Engineer: The target is the SsrA-binding protein, and these are the starting sequences.
Target: MKNDVLIKNRKARHDYELLETFTAGLKLQGTEIKSIRQGKANLADSYCYFEGEELFVKNMHIAEYDHGNIFNHDPLRERKLLLSRRELDKLQKKLKDQGLTIVTLRLYINDRGWAKLDIALAKGKKQHDKRDTLKEKQQKRDMDRAKASY
Starting binder: EEEEEIDFSNLSPEQIKEYIELQEDYQLMIFAYLQEILYEIMRRIEKILEKRYKKNGDEEYEKALDRLDEIFEEIKDELSEEIEEIIERIFEER

Modelled complex:
């Protein structure tokens, strides 16, 4: 089975420094699968959090299916993420280190038919950090110009 | 026999698309349900491997987990093929 739909969180790399990525499974309802196959999902405001020892995604919007009846899904329901115990333990341990969050990267159904959500351990980009990166680039340009003038 | 097949020649393009999508939706719903069960099994095996191998050093434990990951990917590939075949048979028999 092939699925060519890939829903990306384009804000993730803009707003966050991505430290480590993971691929999680998902348990989806039938109407959610139909909407995802139409590309009708939005990851921009989504993030992951632990409830007890399980990881969930919040604010992942999967639109109602147009031809769904009263059995349609809640577009913003929280969804449990499926990861190995090794992965969950690693994430939970690293989240105890302050300043980290888990963001979503992309939602898709892979070539074998498994619904997947790529997520990342991430750190918010501060205005100061962006300024340091620009300062490093400026310093490198200044050094390059000094060499050329010699 | 004739009773097994759907005659696509009498269906509109929209009706054929709906039939194919229904079959694919069933497959994907089964995969979603099975994925949770498979991860639960994997996580229980990981606990057994931790008890058995972590005392012997992190290298042996990580090697065992790597082997588990390989086996699990093989199982998922095999299940995908088997489930596709089962779904195709069910839809043919209707």
């Amino acid at each position: 089975m092939k699925n060519d739909v890939l829903i990306k969180n384009r804000k993730a790399r803009h707003d966050y420094e991505l430290l480590e990525t993971f691929t999680a499974g998902l348990k989806l309802q039938g109407t959610e699968i139909k909407s995802i196959r139409q590309g009708k999902a939005n990851l921009a405001d989504s993030y992951c959090y632990f409830e007890g020892e399980e990881l969930f995604v919040k604010n992942m919007h999967i639109a109602e299916y147009d031809h769904g009846n009263i059995f349609n899904h809640d577009p913003l329901r929280e969804r449990k993420l499926l990861l190995s115990r090794r992965e969950l333990d690693k994430l939970q341990k690293k989240l105890k280190d302050q300043g980290l969050t888990i963001v979503t990267l992309r939602l898709y159904i892979n070539d074998r038919g498994w619904a997947k959500l790529d997520i990342a351990l991430a750190k918010g980009k501060k205005q100061h950090d962006k300024r340091d990166t620009l300062k490093e680039k400026q310093q490198k340009r200044d050094m390059d110009r000094a060499k050329a003038s010699y | 026999e004739e009773e097994e097949e759907i005659d696509f020649s009498n269906l509109s393009p929209e009706q054929i698309k709906e039939y194919i999508e229904l079959q694919e939706d069933y497959q994907l719903m089964i995969f979603a349900y099975l994925q949770e069960i498979l991860y639960e099994i994997m996580r229980r095996i990981e606990k057994i491997l931790e008890k058995r191998y972590k005392k012997n050093g992190d290298e042996e434990y990580e090697k065992a987990l790597d082997r588990l990951d390989e086996i699990f990917e093989e199982i998922k590939d095999e299940l995908s093929e088997e489930i596709e075949e089962i779904i195709e048979r069910i839809f043919e028999e209707r």
Every structure and every binding effect discussed here is computed, not measured. Does L28W, on the binder's helix 1, improve complementarity at the interface?

Analyst: No, predicted binding is essentially unchanged, so the start remains the parent. Leu28 lies against the target's Met1, Ile33, Arg37 and Gly113. Trp28 keeps all four and adds Ile109. Leucine probably covers this patch well enough already that a larger side chain gains little.

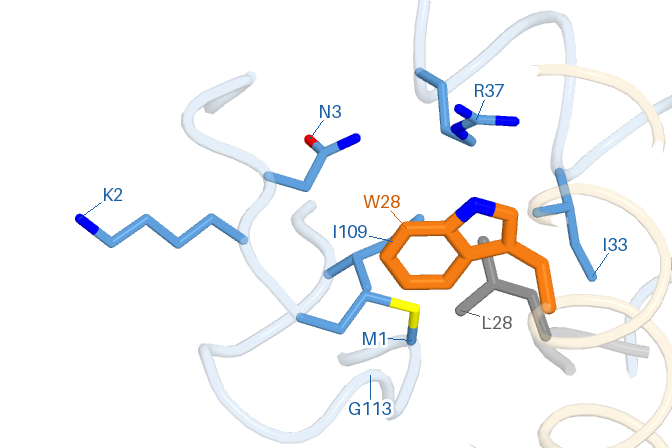
Close-up of L28W, with the old side chain in gray, the new one in orange and target residues, including Ile33, Arg37, Ile109 and Gly113, in blue. Only one of the repeated predictions is pictured each time, with dashes for its possible hydrogen bonds; the description keeps to bonds found in a majority of the models.

Engineer: Does F31W, one helical turn further along, compromise binding relative to the parent?

Analyst: Yes, the model ranks it far worse, and the parent stands. Phe31 sits on the target's Gly113 and Trp114. With Trp31, the prediction no longer settles on a reliable placement for the binder. Both side chains are aromatic, so the likelier problem is tryptophan's extra bulk.

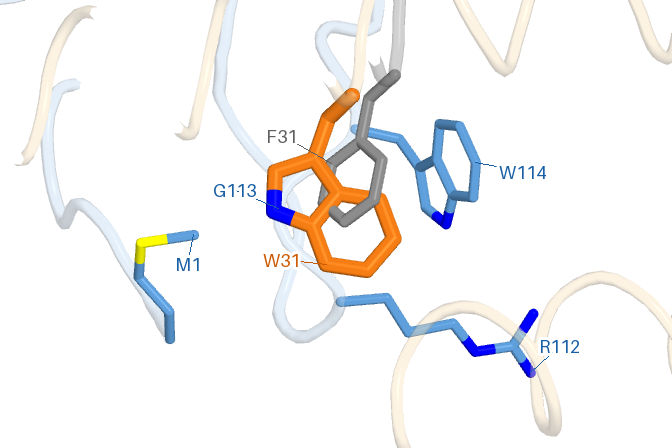
Close-up of F31W beside the target's Met1, Arg112, Gly113 and Trp114.

Engineer: What would you expect if E36L were applied to helix 1?

Analyst: Expect much weaker binding, according to the model; the swap is dropped. Glu36 forms a salt bridge with the target's Lys27 and also touches Leu82. Leucine cannot pair with a lysine, which may contribute, but it could still suit Leu82. The contacts therefore don't fully explain why the binder loses its predicted placement.

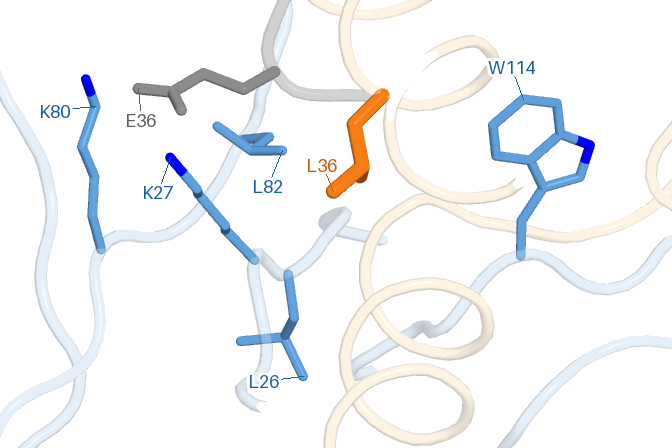
Close-up of E36L, laid onto the parent's pose, near the target's Lys27, Lys80 and Leu82.

Engineer: In short, what is the expected effect of combining E21K, E24R and A32R, all on helix 1?

Analyst: It is expected to diminish binding severely, so the parent is kept. Glu24 has a salt bridge with the target's Arg37, Glu21 lies near that same arginine, and Ala32 is close to Leu28 of the target. The variant has no dependable predicted placement. Two acids becoming bases near Arg37 probably brings repulsion, but the trio cannot show how much each swap matters.

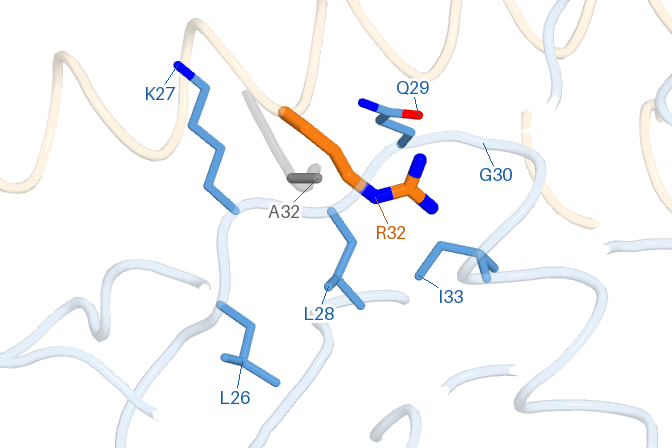
Close-up of A32R near the target's Lys27, Leu28 and Ile33.

Engineer: Is the K76M version, changed on helix 2, a better binder than the parent?

Analyst: Yes, it is predicted to be the better binder, and it becomes the new parent. Lys76 touches the target's Trp114 but sits near Lys116, another positive charge. Met76 keeps the tryptophan contact without that charge. Removing the repulsion is a plausible reason for the gain, which comes even though Ser80 loses a hydrogen bond to Trp114 and Asp77 loses a backbone one to Arg112.

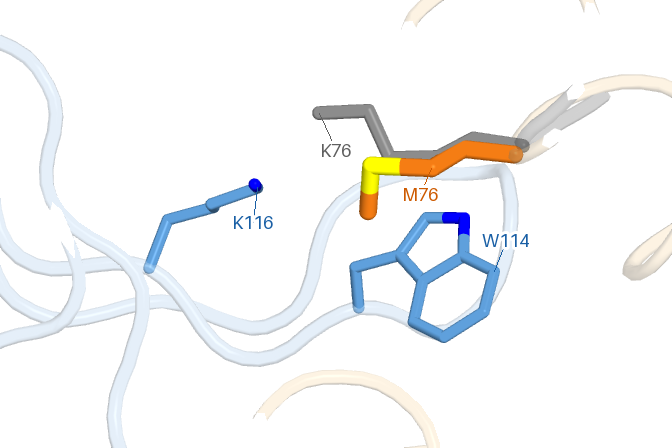
Close-up of K76M beside the target's Trp114 and Lys116.

Engineer: With Met76 in place, would L38I, S80T and E84Q together be a step backward?

Analyst: Yes, predicted binding worsens sharply, and the Met76 parent stays. The clearest change is at position 80. Ser80 touches the target's Arg112 and Trp114 and hydrogen-bonds to the backbone of Arg112; Thr80 keeps only the contact with Arg112. Ile38 stays near Trp114 much as Leu38 did, and Gln84 retains a slight contact with Met1. Threonine's added bulk may disturb the fit, but the swaps were not separated.

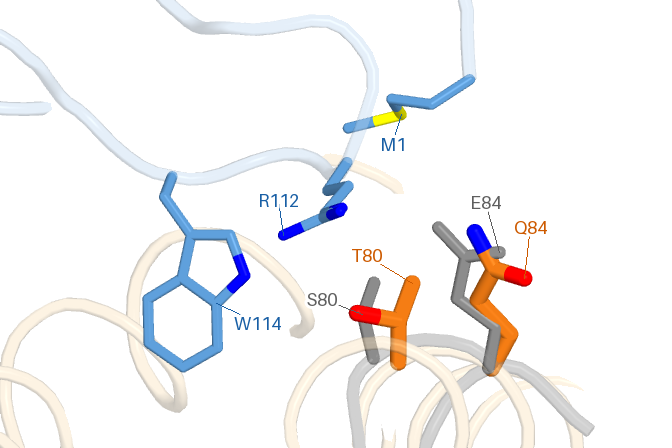
Close-up of S80T and E84Q near the target's Met1, Arg112 and Trp114.

Engineer: Does the helix 1 set E18S, R43E and E50D improve complementarity?

Analyst: No, binding is predicted to worsen, so none of the three is carried forward. Arg43 has a salt bridge with the target's Glu54 and rests on Ser84 and Arg85. Glu43 has no steady contact, probably because it would bring a negative charge towards Glu54. Positions 18 and 50 had only slight contacts to lose. Elsewhere, Glu46 loses its contact with Ser84 and its hydrogen bond to the backbone of Arg86. The blame can't be divided with certainty.

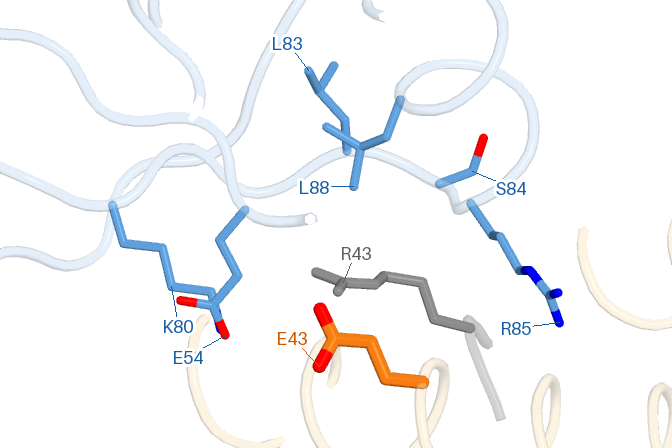
Close-up of R43E near the target's Glu54, Ser84 and Arg85.

Engineer: Does Y39L, also on helix 1, compromise binding relative to the parent?

Analyst: Yes, by a wide margin in the predictions, and the parent is retained. Tyr39 lies on the target's Leu82 and Leu83. Leucine is also hydrophobic, yet the variant has no trustworthy predicted placement. The missing aromatic ring and hydroxyl may matter, though the listed contacts alone don't settle it.

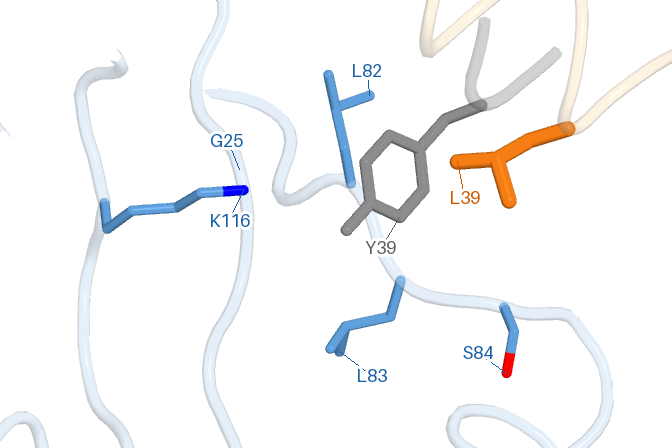
Close-up of Y39L beside the target's Leu82, Leu83 and Lys116.

Engineer: What would you expect from Y39I, which puts a branched side chain there instead?

Analyst: Expect much weaker binding again, by the same predictions; Tyr39 stays. Isoleucine also leaves the binder without a reliable placement over Leu82 and Leu83. Since two aliphatic side chains now fail in the model, it seems that greasiness alone cannot replace tyrosine here.

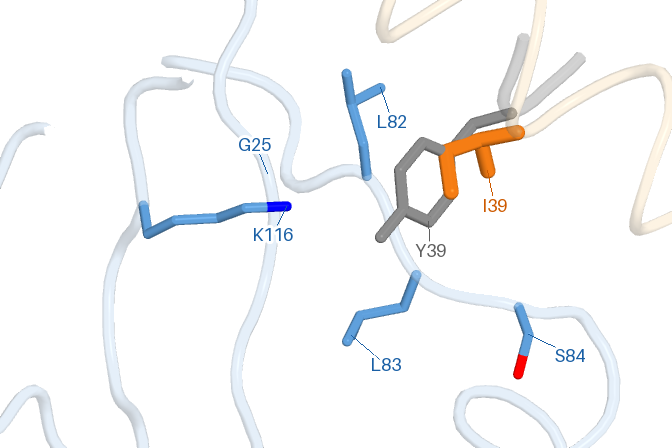
Close-up of Y39I beside the target's Leu82, Leu83 and Lys116.

Engineer: In short, what is the expected effect of R43Y on binding?

Analyst: It is expected to diminish binding greatly, and Arg43 is kept. Tyr43 still touches the target's Arg85, but the contact with Ser84 and the salt bridge with Glu54 are gone. Glu46 also loses its hydrogen bond to the backbone of Arg86. As a single swap, this points more directly to position 43, where losing the positive charge opposite Glu54 is the likely cost.

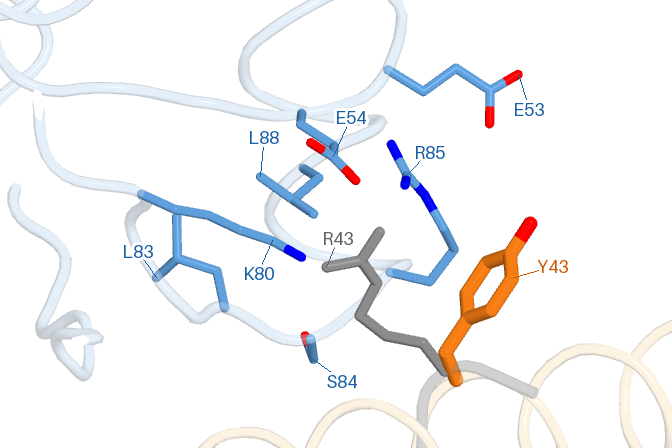
Close-up of R43Y near the target's Glu54, Ser84 and Arg85.

Engineer: Is the E84D version, changed near the end of helix 2, a better binder than the parent?

Analyst: No, the two are predicted to be on par, and the parent is unchanged. Glu84 makes only slight contact with the target's Met1 and Arg112, and the shorter Asp84 makes none that lasts. Losing so little probably costs little. Tyr33 of the binder gains a contact with Lys27.

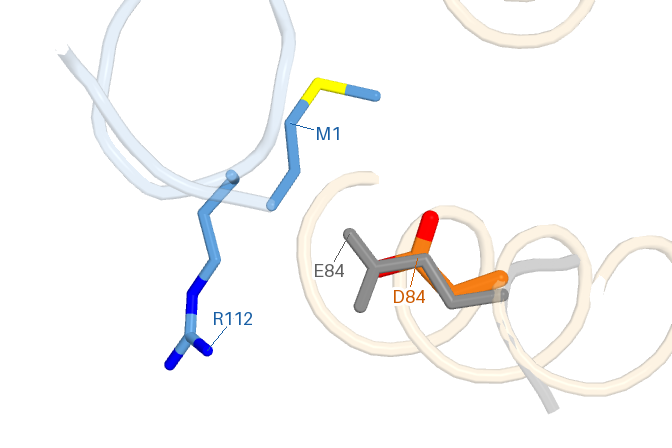
Close-up of E84D near the target's Met1 and Arg112.

Engineer: Would F31A, which removes the aromatic ring at position 31, be a step backward?

Analyst: No, it is a predicted step forward, and the parent now carries both K76M and F31A. Phe31 touches the target's Met1, Gly113 and Trp114, while Ala31 keeps only Trp114. Leu34 loses its contact with Trp114, but Glu24 gains one with Met1, and the backbone of Leu65 gains a hydrogen bond to Arg86. Less bulk seems to suit this spot, in line with the poor showing of tryptophan.

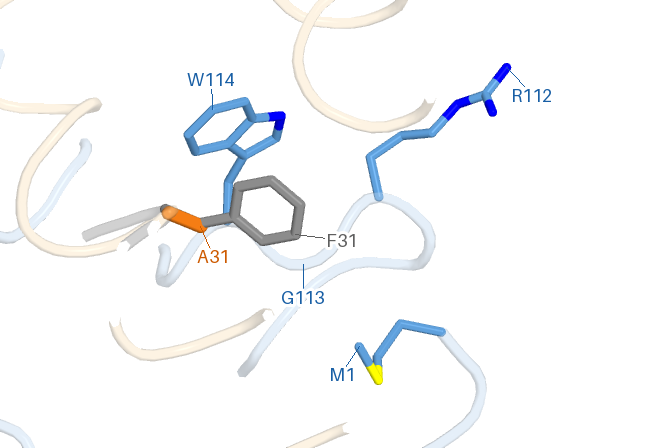
Close-up of F31A beside the target's Met1, Gly113 and Trp114.

Engineer: Does combining A32F, Q35H and Y39Q on helix 1 improve complementarity?

Analyst: No, predicted binding worsens severely, so the parent holds. Gln35 is richly connected: it touches the target's Gly25, Leu82 and Trp114, and hydrogen-bonds to Lys116 and to the backbone of Leu26 and Ala115. Tyr39 covers Leu82 and Leu83, and Ala32 is a small residue near Ile33. The variant has no credible placement. Histidine probably can't reproduce all of glutamine's bonds, but any of the three swaps could be responsible.

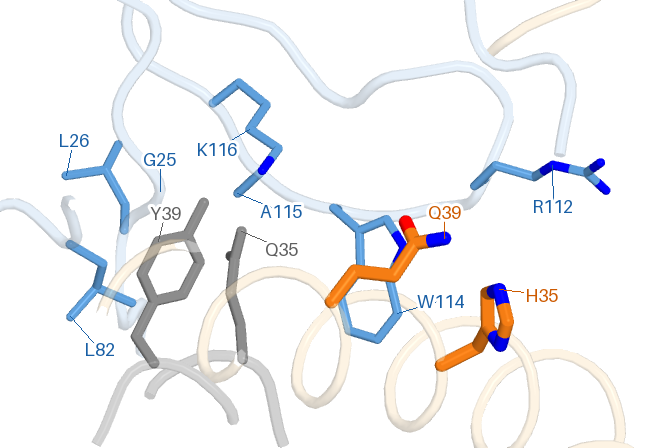
Close-up of Q35H and Y39Q, laid onto the parent's pose, near the target's Leu26, Leu82, Trp114 and Lys116.

Engineer: Does the set E24R, E36K and E46Q compromise binding relative to the parent?

Analyst: Yes, it is predicted to bind less well, and it is set aside. Arg24 now faces the target's Arg37 with like charge, although it gains a salt bridge with Asp4, and Glu21 picks up one with Arg37. Lys36 still touches Lys27 and Leu82 but loses Glu36's salt bridges with Lys27 and Lys80. Gln46 keeps its hydrogen bonds to the backbone of Arg85 and Arg86. Lost charge pairing is the likely reason, with the shares unknown.

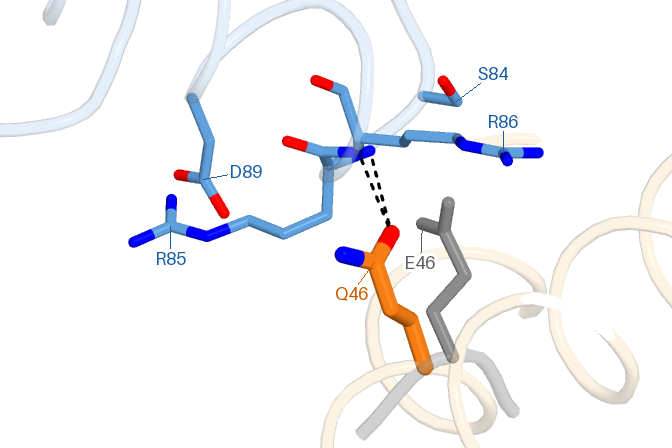
Close-up of E46Q near the target's Ser84, Arg85 and Arg86.

Engineer: What would you expect if Q27M and E36Q on helix 1 were combined with L79K on helix 2?

Analyst: Expect far weaker binding, the model says, and no change of parent. Gln27 touches the target's Met1, Glu36 pairs with Lys27 and Lys80, and Leu79 rests on Trp114. The variant has no firm predicted placement. Putting a charged lysine in place of a greasy leucine at Trp114 is one plausible cause, but the swaps are not isolated.

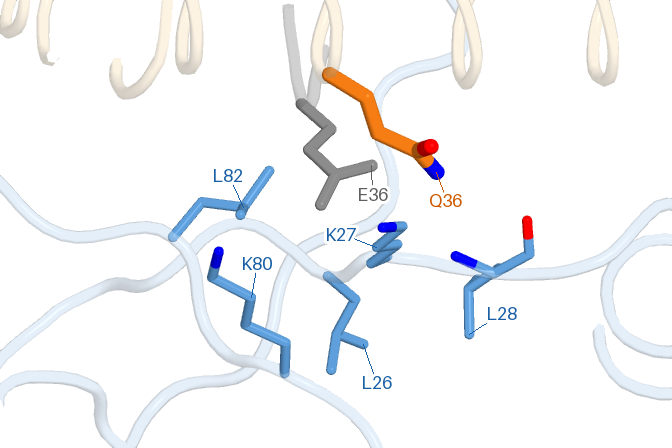
Close-up of E36Q near the target's Lys27, Lys80 and Leu82.

Engineer: In short, what is the expected effect of E21D and E36P on helix 1 together with E70K on helix 2?

Analyst: It is expected to enhance binding, and all three swaps join the parent. Asp21 gains a salt bridge and a backbone hydrogen bond with the target's Arg37, where Glu21 made only slight contact. That added charge pairing may help. Pro36 still touches Lys27 and Leu82 but gives up both salt bridges, and position 70 has no steady contact before or after. Tyr39 also gains a hydrogen bond to Lys116. Which swap drives the gain is unresolved, and proline within a helix is usually a risk to folding.

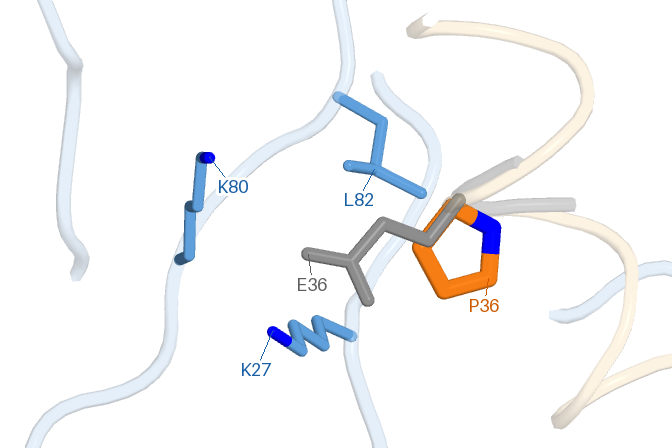
Close-up of E36P beside the target's Lys27, Lys80 and Leu82.

Engineer: Which design finishes as the best?

Analyst: The last parent, carrying E21D, F31A, E36P, E70K and K76M. It is predicted to bind far better than the start.
Final binder: EEEEEIDFSNLSPEQIKEYIDLQEDYQLMIAAYLQPILYEIMRRIEKILEKRYKKNGDEEYEKALDRLDKIFEEIMDELSEEIEEIIERIFEER

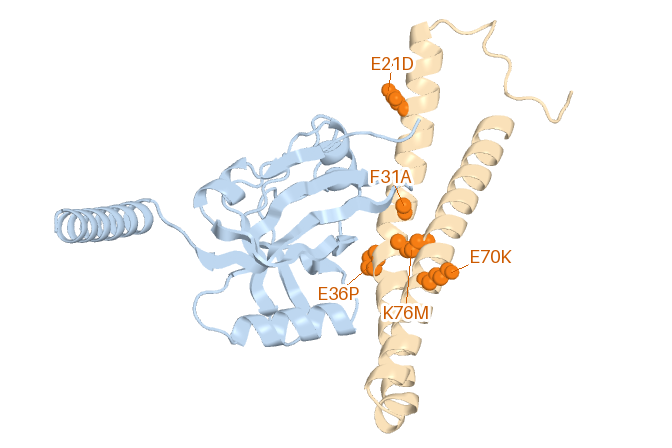
The whole final complex, with the target in pale blue, the binder in pale orange and the side chains that differ from the start as orange spheres.

Engineer: What does this target want from a binder?

Analyst: The predictions favor acids facing the target's basic residues. On helix 1, positions 21, 24 and 25 meet Arg37; on helix 2, positions 62, 66 and 69 meet Arg86, though those three were never varied. Reversing charge at 21 or 24 appears only in losing combinations.

Position 43 favors arginine, which pairs with Glu54; tyrosine fails alone, and glutamate fails within a set. Position 39 favors tyrosine over leucine or isoleucine. Around Trp114, the model prefers a small alanine at 31 and an uncharged methionine at 76, so avoid bulk at the first and positive charge at the second. Keeping Gln35, Ser80 and Leu79 looks prudent, but their swaps were only tried in groups.

Position 36 is less clear: leucine fails alone, yet proline sits in a winning set, so its salt bridges don't seem essential. Positions 28 and 84 tolerate the single swaps tried, and offer little gain from them.